Designing a minibinder against 2-isopropylmalate synthase

The target, 2-isopropylmalate synthase from Actinomycetes (possibly a single domain of it): MDELRIRTTILQEGPAASIRLTDQQVSALGGARNAPVTVTIGDRTARLRIGQMGGESMVGLSKASRAELGVEYGDEVEAIIALDTADRPVELPPELEAALAEDPAARAAFDSLAPSKRKEMARGIADAKAAETKQRRLEKALEQLRAITAG

The starting binder, 94 residues long: SGLSDREERRIIRRLLRELREAVRRKNVRAIFAIYLEIMRLFAGGLSSRELAAAVRAFVERFEFYAMILRDPGQEDEFLESADYAARRLERFLN

The site had two parts. Binder helix 2 lay against target helices bearing Glu95, Ala98, Ala99, Ala131 and Gln135. Binder helices 3 and 4 covered a patch made largely of strands and loops, around target Pro15, Met53, Gly60 and Ser62, with helix 3 also reaching target Pro94. All structures and binding outcomes here were predicted, and none was checked by experiment. Each mutant was compared with its parent sequence, the best design up to that point.

1. Leu36Arg/Met67Tyr outperformed the starting binder in silico. Arg36 gave up leucine's contact with target Glu95 but formed a salt bridge with target Glu102. Tyr67 stayed on target Pro94, as methionine had, while also reaching target Asn34 and Arg49 and hydrogen-bonding to Glu91. Either edit could have supplied the gain, and both entered the parent sequence.

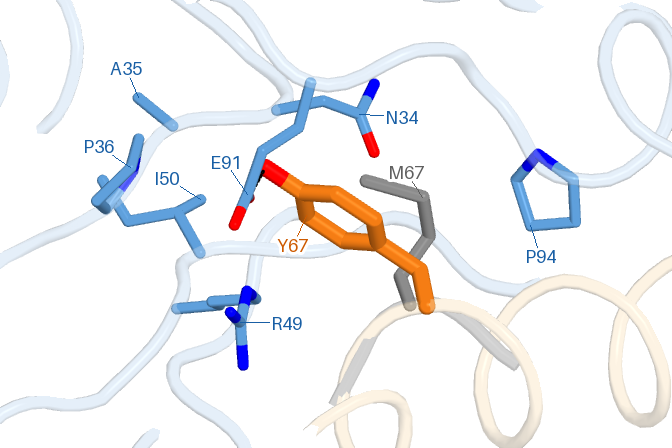
Met67Tyr near target Asn34, Arg49, Glu91 and Pro94, with the old side chain gray, the new one orange and target residues blue. Here and below, any dashes link polar atoms that lie close in one sampled model; the discussion ignores those that don't recur across predictions.

2. Arg36Leu/Met39Phe was predicted to bind more tightly. Restoring Leu36 traded the salt bridge for renewed contact with target Glu95. Where Met39 had met only target Gln135, Phe39 also lay against Glu95, Ala131 and Lys134, suggesting that its broad ring filled the space between two target helices. This mutant became the parent sequence.

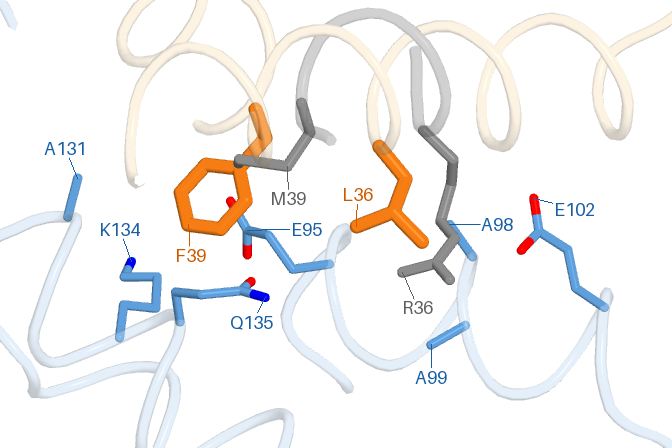
Arg36Leu/Met39Phe with target Glu95, Ala98, Ala99, Glu102, Ala131, Lys134 and Gln135.

3. The calculation strongly disfavored Arg29Pro/Phe39Gln/Phe42Gly/Glu60Pro. The prolines removed hydrogen bonds to the target backbone at Ala101 and Gly54, and may have strained their own helices. Gln39 only grazed target Gln135, and Gly42 had no side chain to rest on target Ala131. No single loss could be blamed.

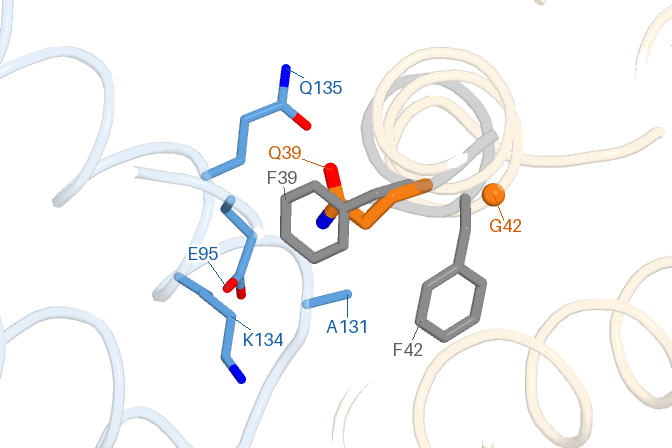
Phe39Gln/Phe42Gly beside target Glu95, Ala131, Lys134 and Gln135.

4. Phe32Arg/Phe39Leu/Tyr67Gln/Gln74Asp was expected to be a much weaker binder. Neither Arg32 nor Leu39 kept a lasting hold on the target, and binder Tyr35 came away from target Pro94 and Glu95, as though helix 2 had loosened. Gln67 made only glancing contacts, and Asp74 lost the hydrogen bond to target Ser62.

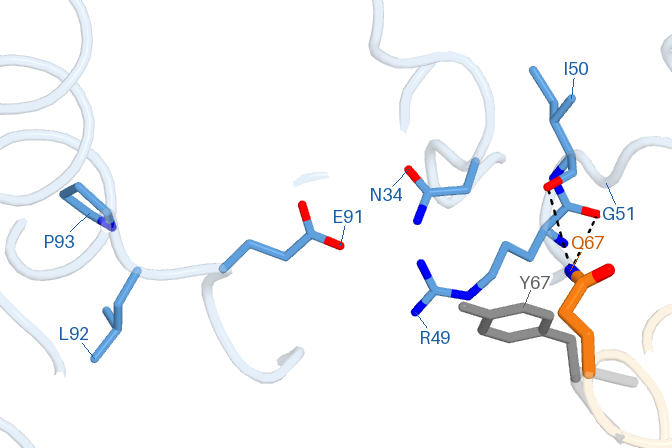
Tyr67Gln near target Arg49, Ile50, Gly51 and Pro93.

5. Phe32Gly/Tyr67Gln left predicted binding about the same. Gly32 gave up nearly all of the ring's packing on target Pro94, Glu97 and Ala98, while Gln67 retained only target Arg49. Both rings therefore seemed dispensable despite their contacts. The parent sequence was kept.

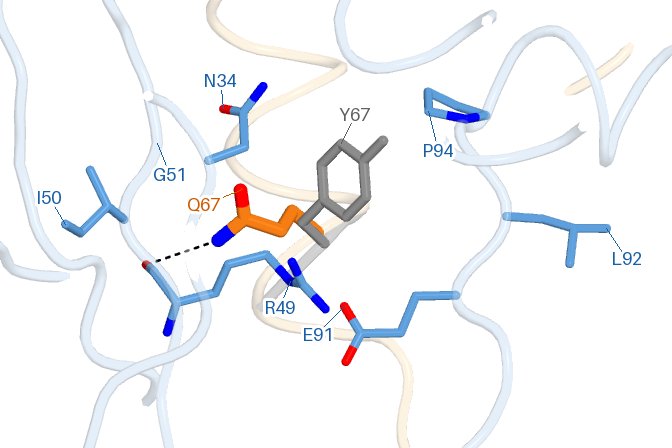
Tyr67Gln with target Arg49, Glu91 and Pro94.

6. Arg29Ala/Phe39Val underperformed in silico. Ala29 lost the hydrogen bond to the backbone of target Ala101, and Val39 merely brushed target Ala131. A short, branched side chain probably could not span the gap that phenylalanine had filled, although the two edits were not separated.

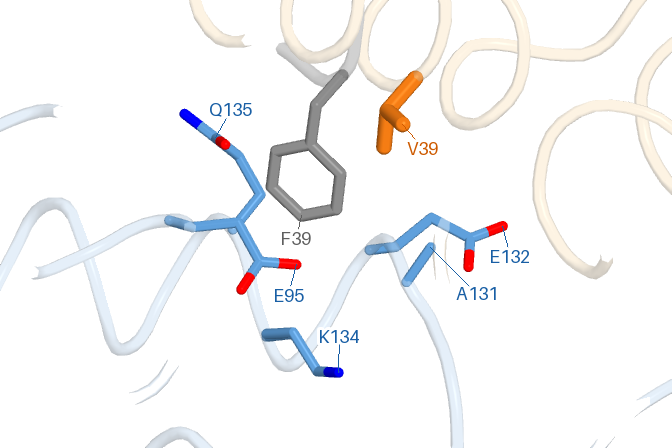
Phe39Val among target Glu95, Ala131, Lys134 and Gln135.

7. Glu77Asp/Glu80Ser was predicted to weaken binding. Glu77 had rested on target Ser62 and Lys63 and hydrogen-bonded to the latter's backbone. Aspartate, with the same charge but one carbon fewer, scarcely reached. Since Ser80 still met target Pro15, lost length at position 77 was the likelier cause.

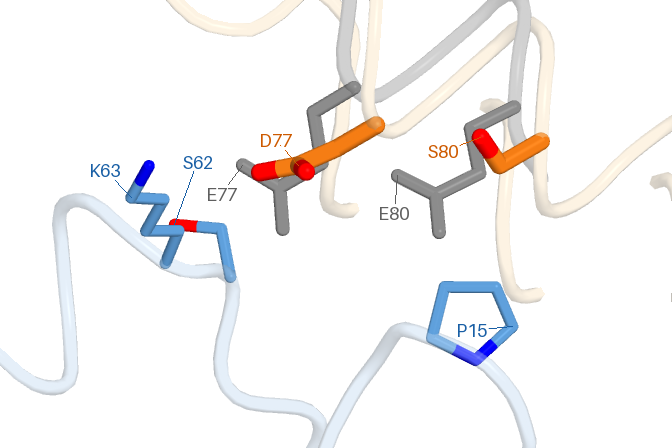
Glu77Asp/Glu80Ser beside target Pro15, Ser62 and Lys63.

8. Phe39Gly/Tyr65Arg/Arg70Gly/Tyr84Phe was heavily disfavored by the calculation. The mutant could not be placed reliably, so its contacts were unknown. The edits removed the Phe39 ring, the Arg70 side chain that had paired with target Glu97, and the Tyr65 ring that had lain on target Ala16, any of which might have mattered.

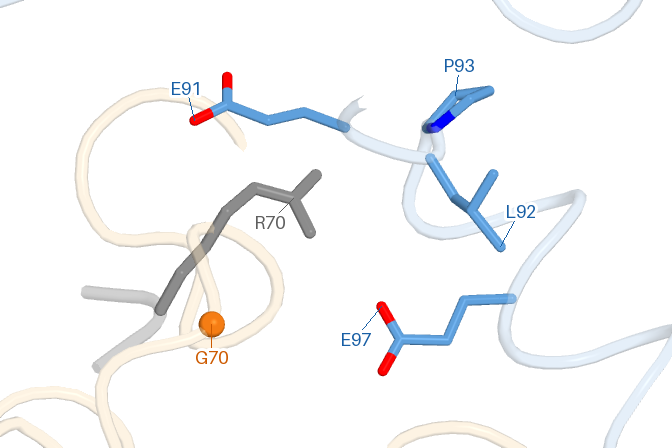
Arg70Gly, laid onto the parent's pose, near target Glu91, Leu92, Pro93 and Glu97.

9. Phe32Val/Ala43Ser/Ala66Ser/Glu77Ser was predicted to bind far more weakly. Val32 kept only target Ala98, whereas Ser43 preserved alanine's contacts. Ser66 drew back from target Pro94, Ser77 lost target Ser62 and Lys63, and binder Gln74 no longer hydrogen-bonded to target Ser62. As in mutant 7, shortening Glu77 plausibly contributed.

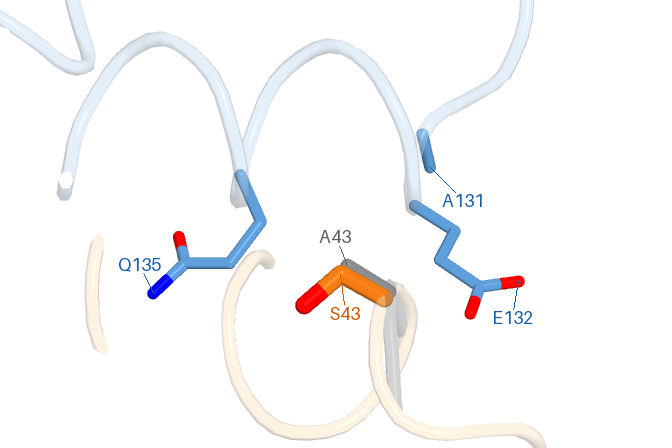
Ala43Ser against target Ala131, Glu132 and Gln135.

10. Ile31Val/Phe32Gly/Tyr67Gln/Leu69Phe was favored by the calculation. Leu69 had touched only target Ser62, but the larger Phe69 also covered Ala16, and binder Tyr65 and Ile68 gained contacts with target Pro15 and Ser62, respectively. The edits at 32 and 67 had been neutral together in mutant 5, and position 31 stayed off the interface, so Phe69 was the most likely source of the gain. All four edits passed into the parent sequence.

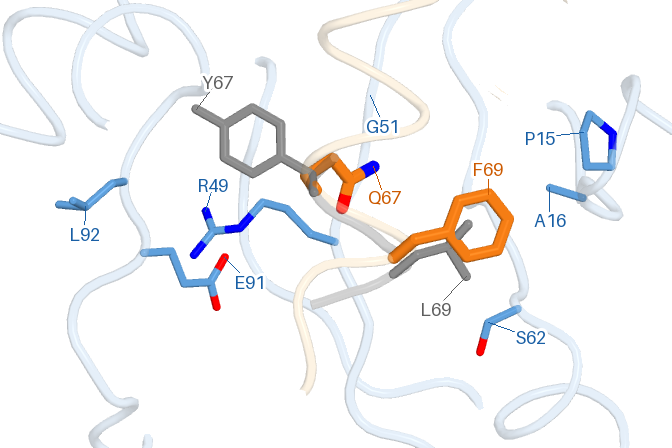
Tyr67Gln/Leu69Phe with target Pro15, Ala16, Arg49, Gly51 and Ser62.

11. Phe39Ile/Ala43Gln underperformed by a wide margin in silico. Both positions lost their hold on target Ala131 and Gln135, the binder shifted, and its Tyr35 left target Pro94 and Glu95. Isoleucine may have been the wrong shape to replace the ring, and glutamine too bulky for alanine's place.

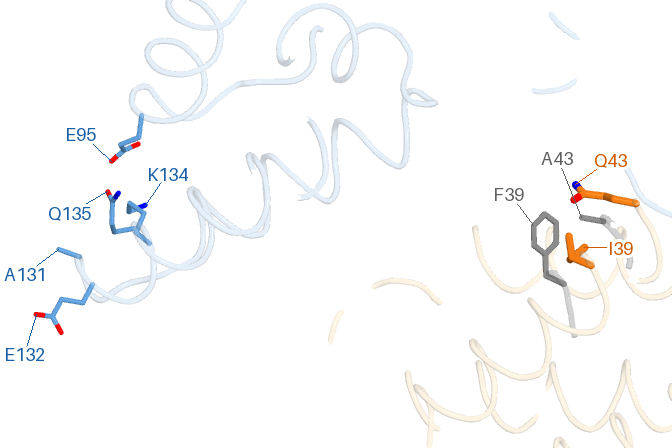
Phe39Ile/Ala43Gln near target Glu95, Ala131, Lys134 and Gln135.

12. For Leu36His/Phe39His, much weaker binding was predicted. Neither histidine kept steady contact with the target helices that Leu36 and Phe39 had covered, and the binder again moved. A flat ring alone was apparently not enough, perhaps because these positions needed nonpolar surface.

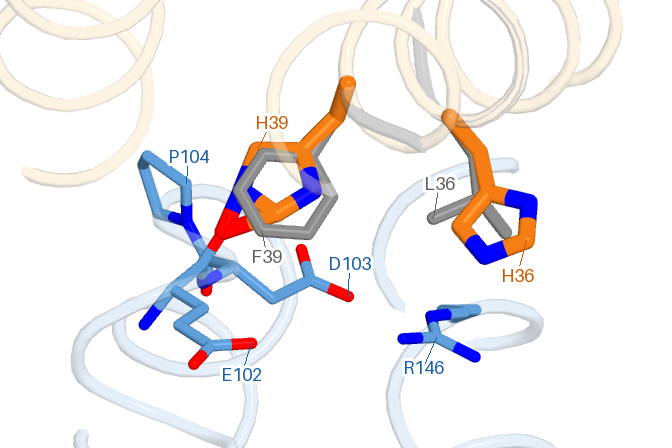
Leu36His/Phe39His, with the old binder laid onto the new pose, near target Glu102, Asp103, Pro104 and Arg146.

13. Ala43Val/Glu63Ser was expected to be a weaker binder. Val43 kept alanine's contacts and added target Glu132. Ser63 removed a negative charge from beside target Glu95, but also gave up the salt bridge to target Lys134 and most of the packing on Pro94 and Glu95. Those losses may have outweighed the relief from repulsion, though crowding by valine was also possible.

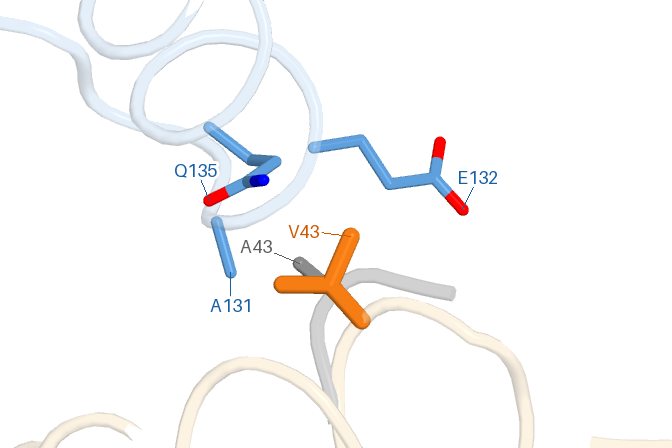
Ala43Val beside target Ala131, Glu132 and Gln135.

14. Phe42Leu/Ala66Ser performed about as well as the parent sequence in silico and was not carried forward. Leu42 still lay on target Ala131 and Ser66 on target Pro94, so these contacts seemed to tolerate modest changes in side chain.

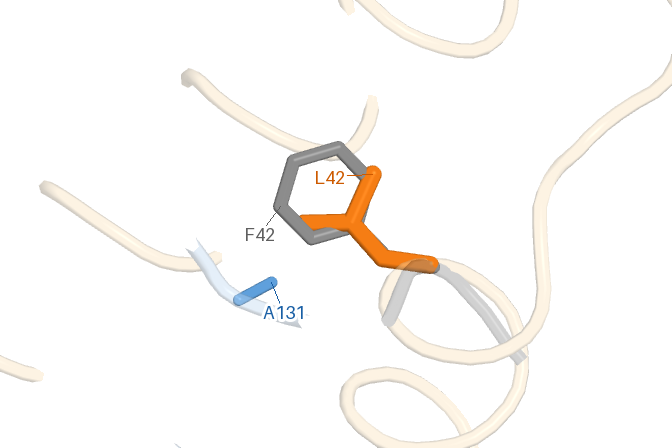
Phe42Leu against target Ala131.

15. Lys26Gly/Ser81Gly made little difference to predicted binding. Position 26 had no lasting target contact before or after. Gly81 only skimmed target Pro15, and binder Tyr84 lost its contact with that residue, apparently at little cost. The parent sequence stayed as it was.

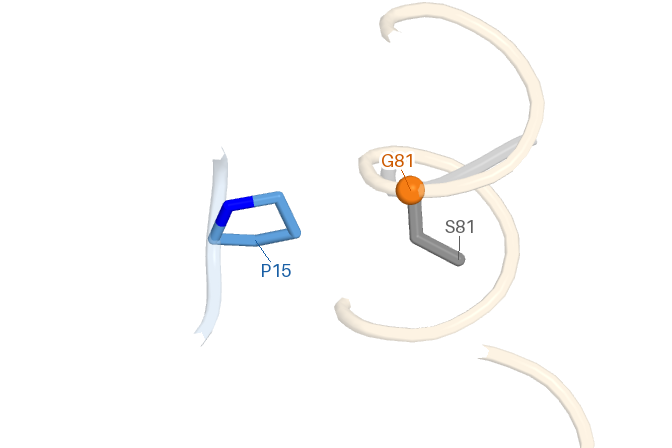
Ser81Gly next to target Pro15.

16. Arg29Tyr/Tyr35Arg was predicted to weaken binding greatly. Tyr29 hardly reached target Ala101, where arginine had rested. Tyr35 had covered target Pro94 and Glu95 and hydrogen-bonded to the latter. Arg35 formed a salt bridge with that glutamate but left the proline, as did binder Phe62. The new charge pair seemingly could not make up for the lost packing.

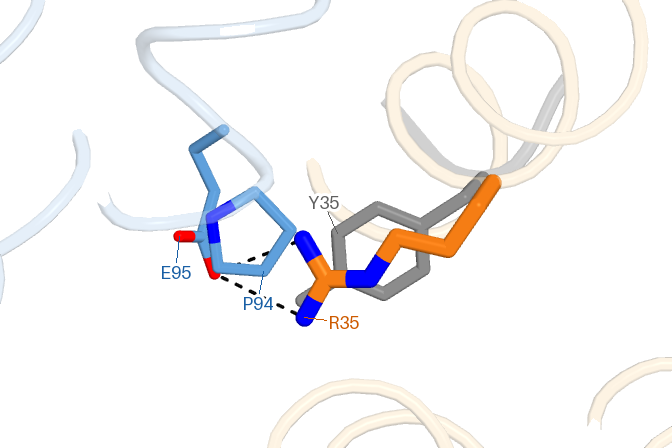
Tyr35Arg with target Pro94 and Glu95.

The best design was mutant 10, which carried Ile31Val/Phe32Gly/Met39Phe/Met67Gln/Leu69Phe relative to the start. It far outperformed the starting binder in silico, and its interface was predicted with confidence.

Its sequence: SGLSDREERRIIRRLLRELREAVRRKNVRAVGAIYLEIFRLFAGGLSSRELAAAVRAFVERFEFYAQIFRDPGQEDEFLESADYAARRLERFLN

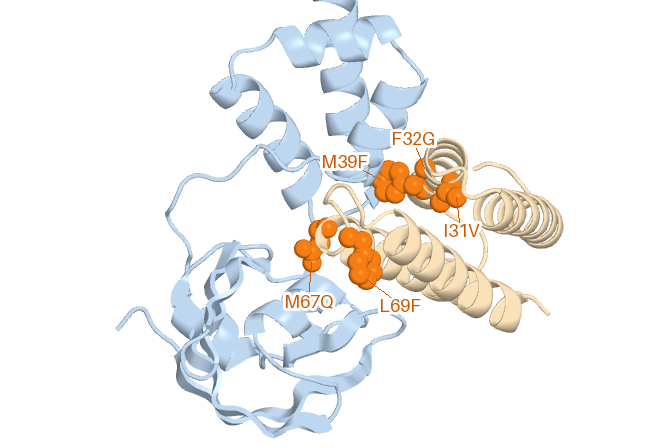
The final complex, with the target pale blue, the binder pale orange and side chains that differ from the start as orange spheres.

Overall, the predictions favored a binder that held both parts of the site with nonpolar side chains. On the target helices, that meant binder Phe39 spanning target Glu95, Ala131, Lys134 and Gln135, supported by binder Tyr35, Leu36 and a small Ala43. On the other patch, it meant binder Phe69 over target Ala16 and Ser62, near the binder's Phe64, which was never edited. They also appeared to favor glutamates long enough to reach their partners, at binder position 63 for target Lys134 and at 77 for the backbone of target Lys63. Binder positions 32, 42, 66, 67 and 81 tolerated at least some substitutions.

The predictions disfavored every mutant that replaced Phe39 or Tyr35, shortened either of those glutamates, enlarged Ala43 or put proline into the interface helices. Because edits always came in groups, each of these preferences remained an inference.